# Mutating a nanobody against an SGNH hydrolase-type esterase domain-containing protein

Target, an SGNH hydrolase-type esterase domain-containing protein: MPLGGSITYGSKSSDGNGYRMPLCKLLAADGHAVEMLGSRRAGTMAQNRHEGWRGFRIDQLQAKVVQSVSRFSPDVITFNAGSNDCRQQYEIDTAGRRVRHLLEGLWAASPRTTIVLSTLVRSADEKAEEAVSRVNEQIWGISEELVAAGRKLVMVDMHVKALGLEHLADGTHPNDEGYAEMARIWYDGIKEAELKGFLL

Starting nanobody binder, numbered sequentially along its chain: QVQLQESGGGLVQAGGSLRLSCAASGSDVSDYDFGWYRQAPGKEREFVAGILSNGSTNYADSVKGRFTISRDNDTVYLQMNSLKPEDTAVYYCAALLSVTSWRAASRLYWGQGTQVTVSS

Modelled complex:
């Protein structure tokens, strides 16, 4: 289940699929029977369900996505949220706690689910990027605590050189090449989850 | 960082056995989780078996009861028994450092692969 905001939705991709179609292709090439889950539909791909909510902050996602996860009980969530908090300069110092609270809500709704949690993609906007760095530090911090508590959590880093400013369509959302790179990063995280035995 | 070298692949008849080895070298090898993946022609890699740094093991359903993963210091082994033609693939060793620190993502390293061919 792809879960988050406008990047998860696939905003600024040429086909509306964002990272979701490249990721589905990588997993299908492994011989997996992939089912994309979520309460929403977007893009041209056949399996176009997702849990991306454009413009939503971490706190705004809670009610929408917890109910969806309870309904679908996904094997894996690809979780990317907090970019709108950074763009809006909204309570940046509490972002980590708000992410943790949301993740705990998702596991309460679906205890068997593995979450692949990402850091935020870089922003071309200087104030937003400063907030991205602070939010990413908090995301790493809560991830350490959740792993120590025995949660089915895998971390991936979307704030990497391979996702540079040239991979952004509008300084915020990835272009098609940026989305393909996100898909490879997600795929590696899912391989880690397999190795750890999270995917039974 | 770690470097991985697989060995022990080859040609074997169905019902036979092989033992694959993965020699790990580098810093902090004892902190790594290890696994075996395989890739058949025209397919991407699939999970075979994993051994965590705490000694816990897990297996794909297709190999359960036939394959055994084990570790001796810096060498990871895959004992493959009751081999079938469907087990024909390139077998890759993987090493994973699960990073829980605020500064780094998890690191997944791959070996070069070793060919296993199971004839009928």
């Amino acid at each position: 289940m792809p879960l988050g905001g406008s990047i998860t939705y696939g905003s600024k991709s040429s086909d509306g699929n964002g990272y979701r179609m490249p990721l589905c292709k990588l997993l299908a090439a492994d011989g997996h029977a992939v089912e994309m889950l979520g309460s929403r539909r977007a893009g041209t791909m056949a399996q176009n369900r997702h849990e991306g909510w454009r413009g939503f902050r971490i706190d705004q996602l809670q009610a929408k996505v917890v109910q969806s996860v309870s309904r679908f009980s996904p094997d894996v969530i690809t979780f990317n949220a907090g970019s709108n908090d950074c763009r809006q300069q909204y309570e940046i110092d509490t972002a980590g706690r708000r992410v943790r609270h949301l993740l705990e809500g998702l596991w309460a709704a679906s205890p068997r689910t593995t979450i692949v949690l990402s850091t935020l993609v870089r922003s071309a906007d200087e104030k937003a990027e400063e907030a991205v760095s602070r939010v990413n530090e908090q995301i790493w911090g809560i991830s350490e605590e959740l792993v120590a508590a025995g949660r089915k959590l895998v971390m991936v880093d979307m704030h990497v050189k391979a996702l540079g400013l040239e991979h952004l369509a509008d300084g915020t959302h990835p272009n098609d090449e940026g989305y393909a790179e996100m898909a490879r990063i997600w795929y590696d995280g899912i391989k880690e989850a397999e190795l750890k035995g999270f995917l039974l | 960082q770690v470097q991985l070298q697989e060995s022990g692949g080859g040609l074997v008849q169905a019902g036979g056995s092989l033992r694959l080895s993965c020699a790990a070298s580098g810093s902090d090898v004892s902190d790594y989780d290890f696994g075996w993946y395989r890739q058949a022609p025209g397919k991407e890699r699939e999970f075979v078996a994993g051994i965590l740094s705490n000694g816990s093991t897990n297996y794909a359903d297709s190999v359960k009861g036939r394959f055994t993963i084990s570790r001796d210091n810096d060498t990871v082994y895959l004992q493959m028994n009751s081999l079938k033609p469907e087990d024909t693939a390139v077998y890759y060793c993987a090493a994973l450092l699960s990073v829980t620190s605020w500064r780094a993502a998890s690191r997944l390293y791959w070996g070069q692969g070793t060919q296993v061919t199971v004839s009928s």

Every structure and binding effect described here was computed rather than measured.

## 1. Gly50Lys + Ala104Leu + Ser106Tyr

With Gly50Lys + Ala104Leu + Ser106Tyr, predicted engagement with the target faded sharply relative to the parent sequence, meaning the best design so far. In the parent, Gly50 in CDR2 grazed target Leu195, while in CDR3 Ala104 grazed target Trp140 and Ser106 hydrogen-bonded to target Glu192. The variant had no reliable pose. Three larger side chains may have crowded the interface, but none could be blamed individually.

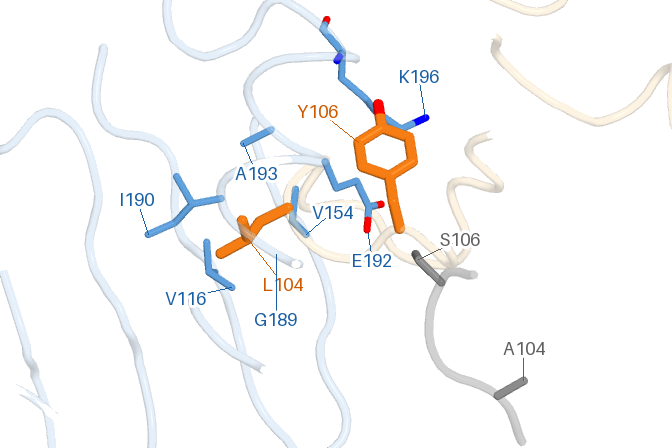
Ser106Tyr and Ala104Leu overlaid on the parent's pose near target Ile190, Glu192 and Lys196, with old side chains gray, new ones orange and target residues blue. Each close-up shows one of several predicted models, with close polar atoms joined by dashes; the text counts only contacts that most of the models share.

## 2. Gly35Ile + Leu96Pro + Ala104Ser

Against the parent sequence, Gly35Ile + Leu96Pro + Ala104Ser was computed to be far worse. Gly35 in CDR1 had just reached target Leu195, Leu96 in CDR3 had rested against target Glu192 and Leu195, and Ala104 had brushed target Trp140. No dependable pose emerged. Proline removes a backbone hydrogen-bond donor and isoleucine needs more room than glycine, so either might have disturbed the binding surface.

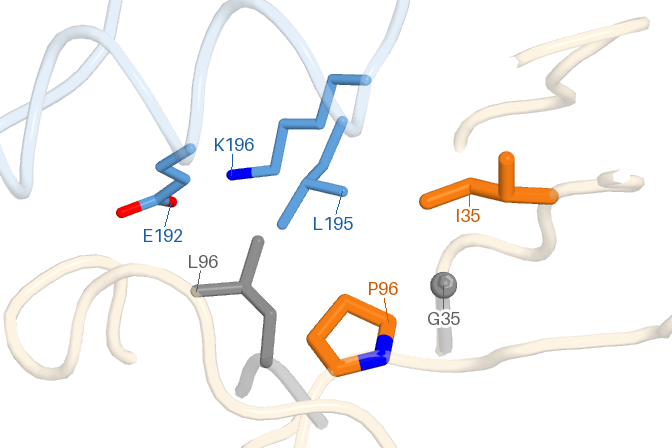
Leu96Pro and Gly35Ile beside target Glu192, Leu195 and Lys196.

## 3. Ser106Ala

Under Ser106Ala, predicted binding was essentially unaffected, and the parent sequence stayed. Removing the hydroxyl ended this CDR3 residue's hydrogen bond to target Glu192, and alanine found no lasting contact. The bond seemed dispensable, perhaps because binder Ser98 also bonded to that glutamate.

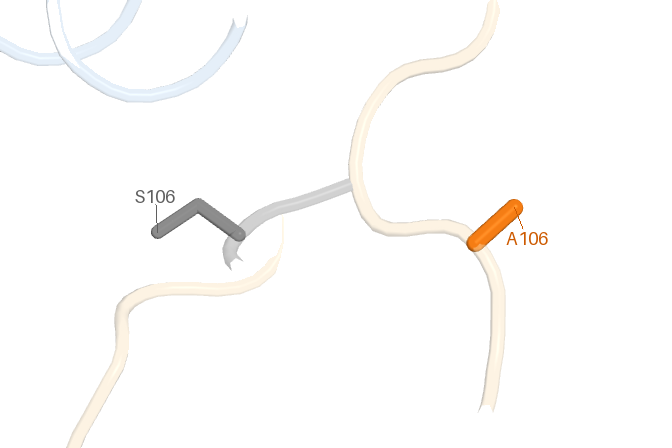
Ser106Ala, with the old binder overlaid on the new pose and no target residue near enough to draw.

## 4. Asp33Val + Ala94Gly

The Asp33Val + Ala94Gly variant fell far below the parent sequence in predicted affinity. Asp33 in CDR1 had lightly touched target Leu195 and Lys196, and Ala94, at the base of CDR3, had no persistent target contact. The variant could not be placed with confidence. Glycine might have loosened the loop's support, but such sparse contacts did not explain the loss.

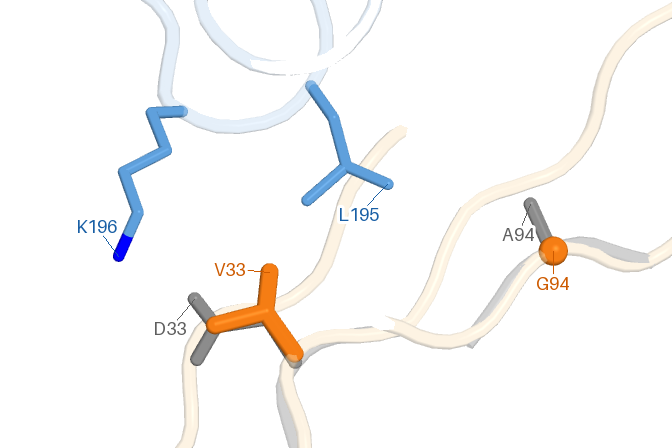
Asp33Val and Ala94Gly overlaid on the parent's pose, with target Leu195 and Lys196.

## 5. Asn58Arg

Asn58Arg was modelled as probably looser than the parent sequence. Asn58 in CDR2 had hydrogen-bonded to the backbone of target Leu195 and lain against target Gly197, where a helix ends. Arginine bonded to the backbone of target Lys196 instead and packed against Lys196 and Gly197.

Elsewhere, binder Arg103 gained a salt bridge to target Glu137, while framework Phe47 lost its packing against target Glu194. The shorter, neutral asparagine may have fitted the helix end better, and the new salt bridge evidently did not compensate.

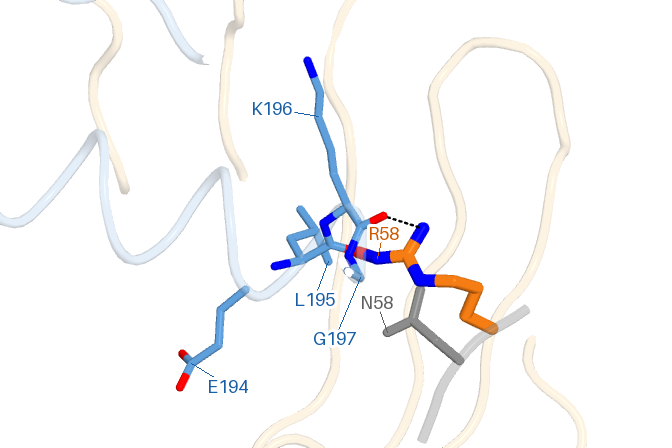
Asn58Arg beside target Glu194, Leu195, Lys196 and Gly197.

## 6. Leu52Tyr + Leu96Asn

Following Leu52Tyr + Leu96Asn, the binder was expected to hold the target far less tightly. Leu52 in CDR2 had packed against target Lys196, and Leu96 against target Glu192 and Leu195. The variant yielded no trustworthy pose. Two nonpolar contacts with the same helix changed together, so added bulk at one could not be separated from added polarity at the other.

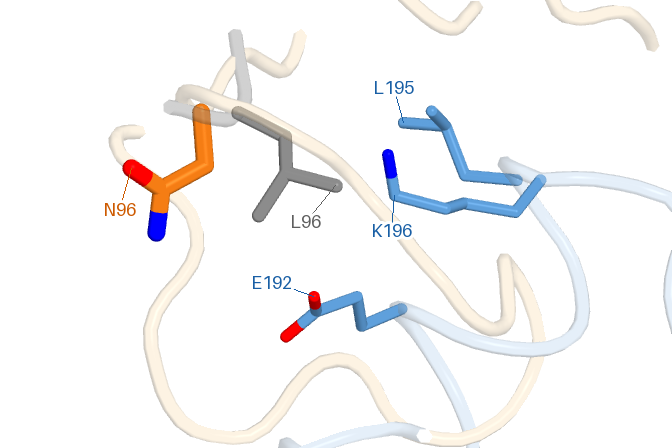
Leu96Asn overlaid on the parent's pose beside target Glu192, Leu195 and Lys196.

## 7. Phe34Gly

With Phe34Gly, predicted engagement remained about steady, and the parent sequence was retained. This CDR1 position only skimmed target Leu195 with either residue, suggesting that the ring contributed little directly. Binder Arg103 gained packing against target Trp140 and a salt bridge to target Glu144, while binder Ser98 and Ser106 lost their hydrogen bonds to target Glu192. These changes may have cancelled out.

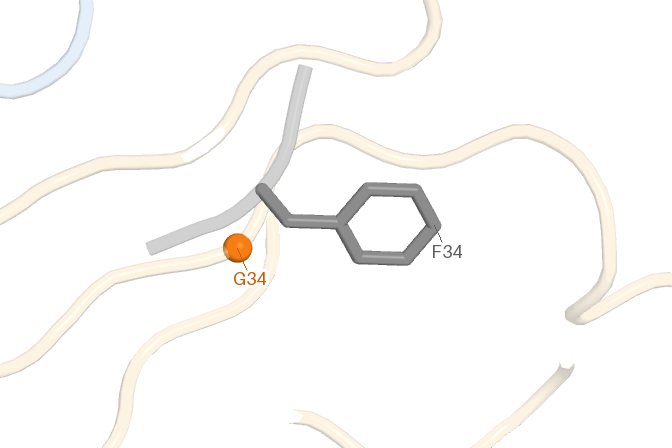
Phe34Gly, with no target residue near enough to draw.

## 8. Asp33Ile + Arg103Gly

Compared with the parent sequence, Asp33Ile + Arg103Gly was computed to be far better, and it became the new parent. Where Asp33 had only brushed target Leu195 and Lys196, isoleucine packed against Leu195. Arg103 in CDR3 had lacked a steady partner, whereas glycine made a backbone hydrogen bond to target Asp157. Hydrogen bonds from binder Tyr37 to the target Lys191 backbone and from binder Ser106 to target Glu192 were lost.

Isoleucine plausibly suited a leucine surface better than a charged aspartate, and glycine may have let the loop approach more closely. Neither was tested alone, however, and the similarly nonpolar Val33 had been part of a poorly performing pair in trial 4.

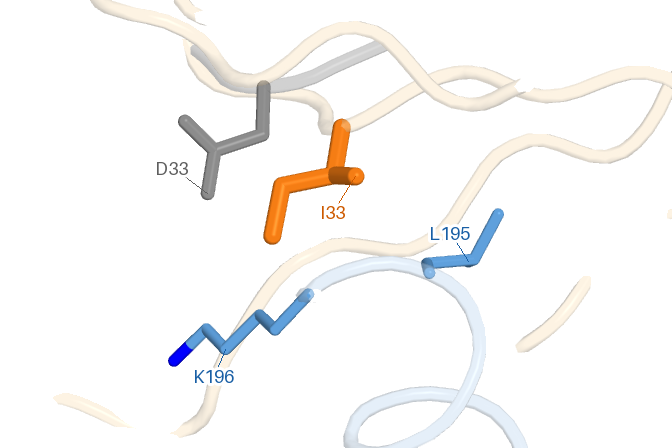
Asp33Ile beside target Leu195 and Lys196.

## 9. Leu96His

Under Leu96His, modelled binding was about unchanged, so the mutation was not carried forward. Leucine had packed against target Glu192 and Leu195. Histidine kept the Glu192 packing and added a hydrogen bond to it, but gave up Leu195. Binder Ser101 also settled against target Trp140. The new contacts apparently balanced the lost nonpolar one.

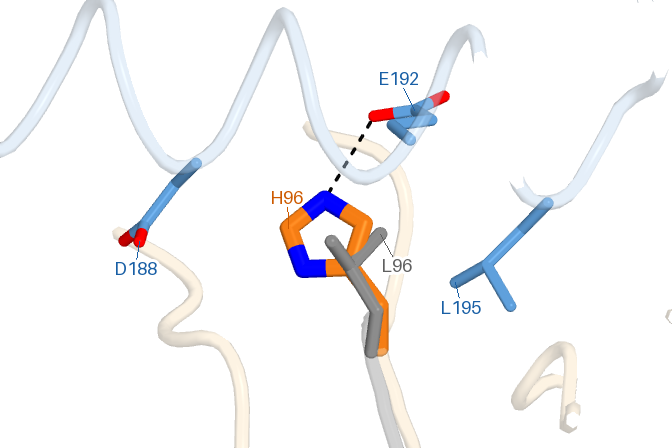
Leu96His beside target Asp188, Glu192 and Leu195.

## 10. Gly35Arg + Leu108Ile

The Gly35Arg + Leu108Ile variant had much lower predicted affinity than the parent sequence. Gly35 had grazed target Leu195, and Leu108 in CDR3 had lain against target Tyr187 and Lys191. No reliable pose was found. As in trial 2, enlarging position 35 accompanied a large loss, suggesting limited room there, although isoleucine's different branching at 108 could also have mattered.

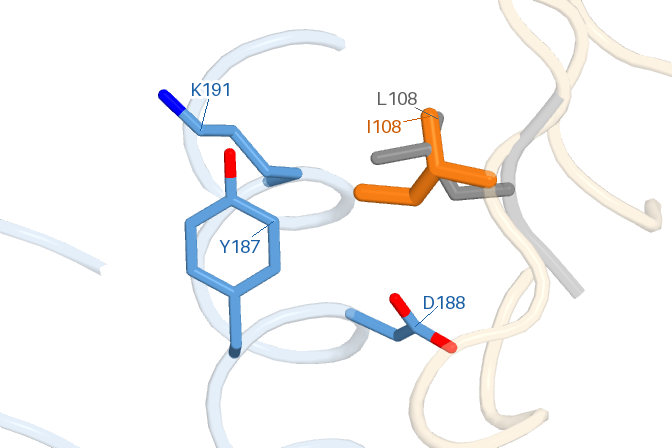
Leu108Ile overlaid on the parent's pose beside target Tyr187, Asp188 and Lys191.

## 11. Val99Lys

Val99Lys was predicted to be looser than the parent sequence. Val99 in CDR3 had packed against target Trp140, whereas lysine left that ring and only brushed target Met155. The backbone hydrogen bond between framework Arg45 and target Asp30 also disappeared. A compact nonpolar side chain probably suited the tryptophan better than a long, charged one.

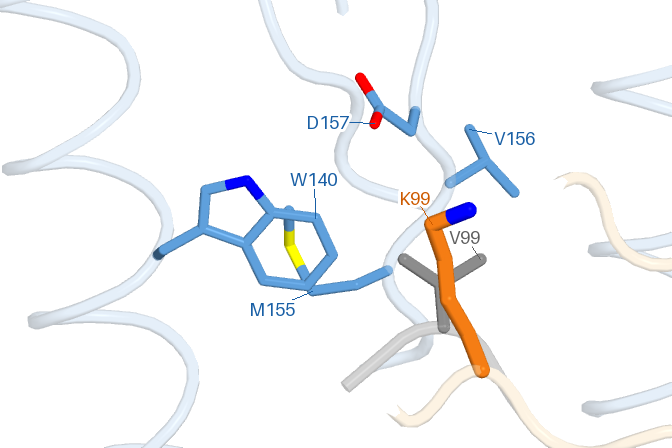
Val99Lys beside target Trp140, Met155, Val156 and Asp157.

## 12. Leu52Thr

Following Leu52Thr, the binder was expected to bind about as tightly as the parent sequence, which was kept. Leucine had packed against target Lys196, while the shorter threonine hardly reached it. The bond between binder Arg45 and target Asp30 was lost again. Neither contact seemed essential, which made the lost Trp140 packing the likelier explanation for trial 11.

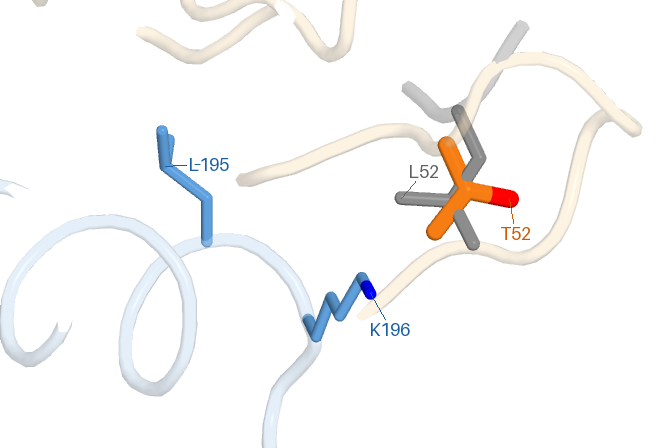
Leu52Thr beside target Leu195 and Lys196.

## 13. Leu96Asn + Val99Thr + Gly103Trp

With Leu96Asn + Val99Thr + Gly103Trp, predicted engagement weakened. Asn96 stayed against target Glu192 and hydrogen-bonded to the backbone of target Asp188, but lacked leucine's contact with target Leu195. Thr99 lost the packing against target Trp140, Trp103 lost glycine's backbone bond to target Asp157, and neither found another stable partner. Binder Leu108 gained packing against target Asp188. The losses seemingly outweighed the gains, though their individual shares were unknown.

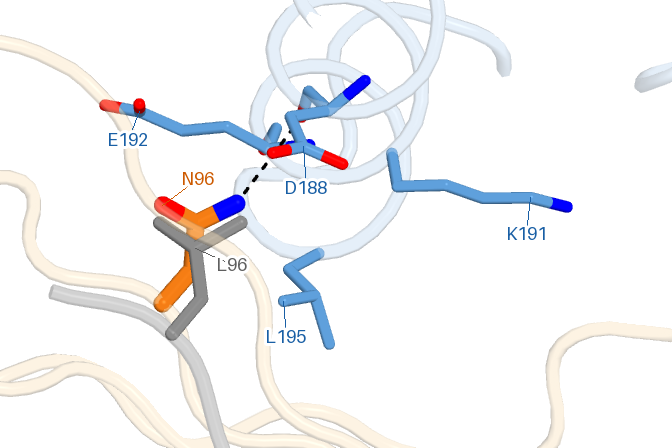
Leu96Asn beside target Asp188, Lys191, Glu192 and Leu195.

## 14. Ala105Glu

Against the parent sequence, Ala105Glu was computed to be better, and it was carried forward. Ala105 in CDR3 had only grazed target Val160, and glutamate made no persistent target contact. The contacts therefore did not explain the improvement. An effect on loop shape or longer-range electrostatics was possible but unproven.

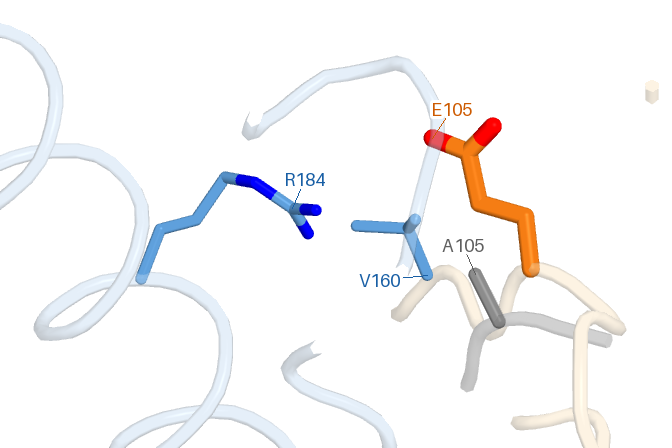
Ala105Glu with target Val160 and Arg184.

## 15. Val99Pro + Ser101Gly + Ala104Ser

Under Val99Pro + Ser101Gly + Ala104Ser, predicted binding was better, and all three CDR3 mutations were kept. Proline preserved valine's packing against target Trp140 and added target Val156. Position 101 only skimmed Trp140 before and after, and position 104 had no steady contact in either form. Binder Ile33 gained packing against target Glu192, and binder Tyr37 regained its hydrogen bond to the target Lys191 backbone.

Proline's compact ring plausibly suited this nonpolar patch, and together with glycine it may have reshaped the loop. No variant isolated any one of the three.

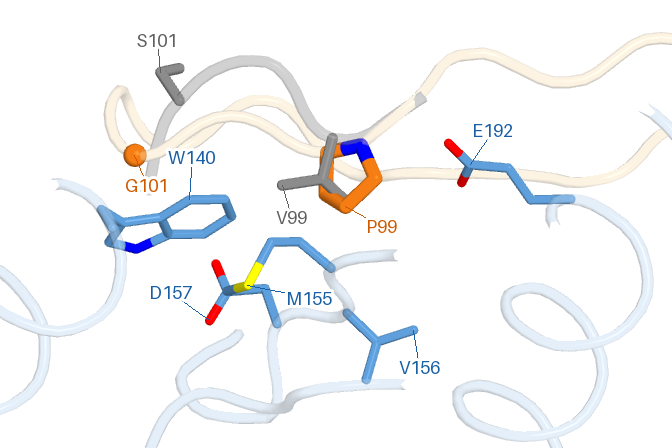
Val99Pro and Ser101Gly with target Trp140, Met155, Val156, Asp157 and Glu192.

## The final design and what the target wants

The best design carried Asp33Ile + Val99Pro + Ser101Gly + Arg103Gly + Ala104Ser + Ala105Glu. It was predicted to bind far better than the start, with a confidently modelled interface.

Final binder: QVQLQESGGGLVQAGGSLRLSCAASGSDVSDYIFGWYRQAPGKEREFVAGILSNGSTNYADSVKGRFTISRDNDTVYLQMNSLKPEDTAVYYCAALLSPTGWGSESRLYWGQGTQVTVSS

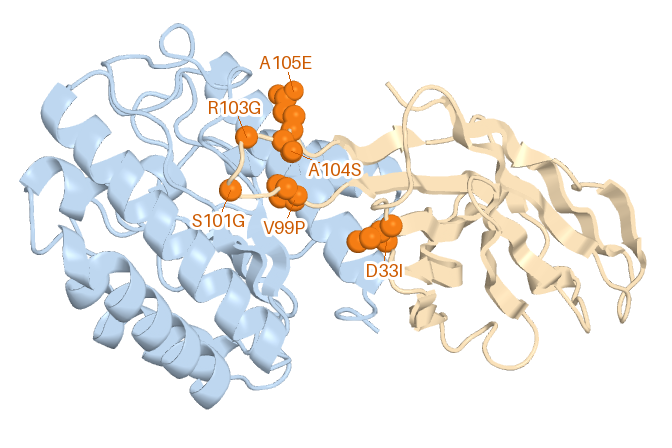
The final complex, with the target pale blue, the binder pale orange and side chains that differ from the start as orange spheres.

The predictions favored a binder that covered the target helix from Tyr187 to Lys196. Nonpolar side chains did much of this: binder Ile33, Tyr37 and Phe47 surrounded target Leu195, Leu96 lay against target Asp188 and Glu192, and Leu108 covered target Tyr187, Asp188 and Lys191. Among the polar contacts, binder Tyr37 bonded to target Glu194 and the Lys191 backbone, Ser98 to target Glu192, and Asn58 to the backbone of target Leu195 and Lys196. Framework Glu44 and Arg45 also met target Asp30 to His32, though neither was mutated.

At the target's Trp140 and Val156 patch, the predictions favored a compact nonpolar residue at binder position 99, such as valine or proline. They also favored glutamate at 105 and, alongside Ile33, glycine at 103. Gly34, Thr52, His96 and Ala106 were each tolerated without a predicted gain.

The clearest substitutions to avoid were arginine at 58 and lysine at 99, each of which weakened predicted binding alone. Larger residues at 35 or 50, and proline or asparagine at 96, also looked unfavorable, but were seen only in combination with other mutations.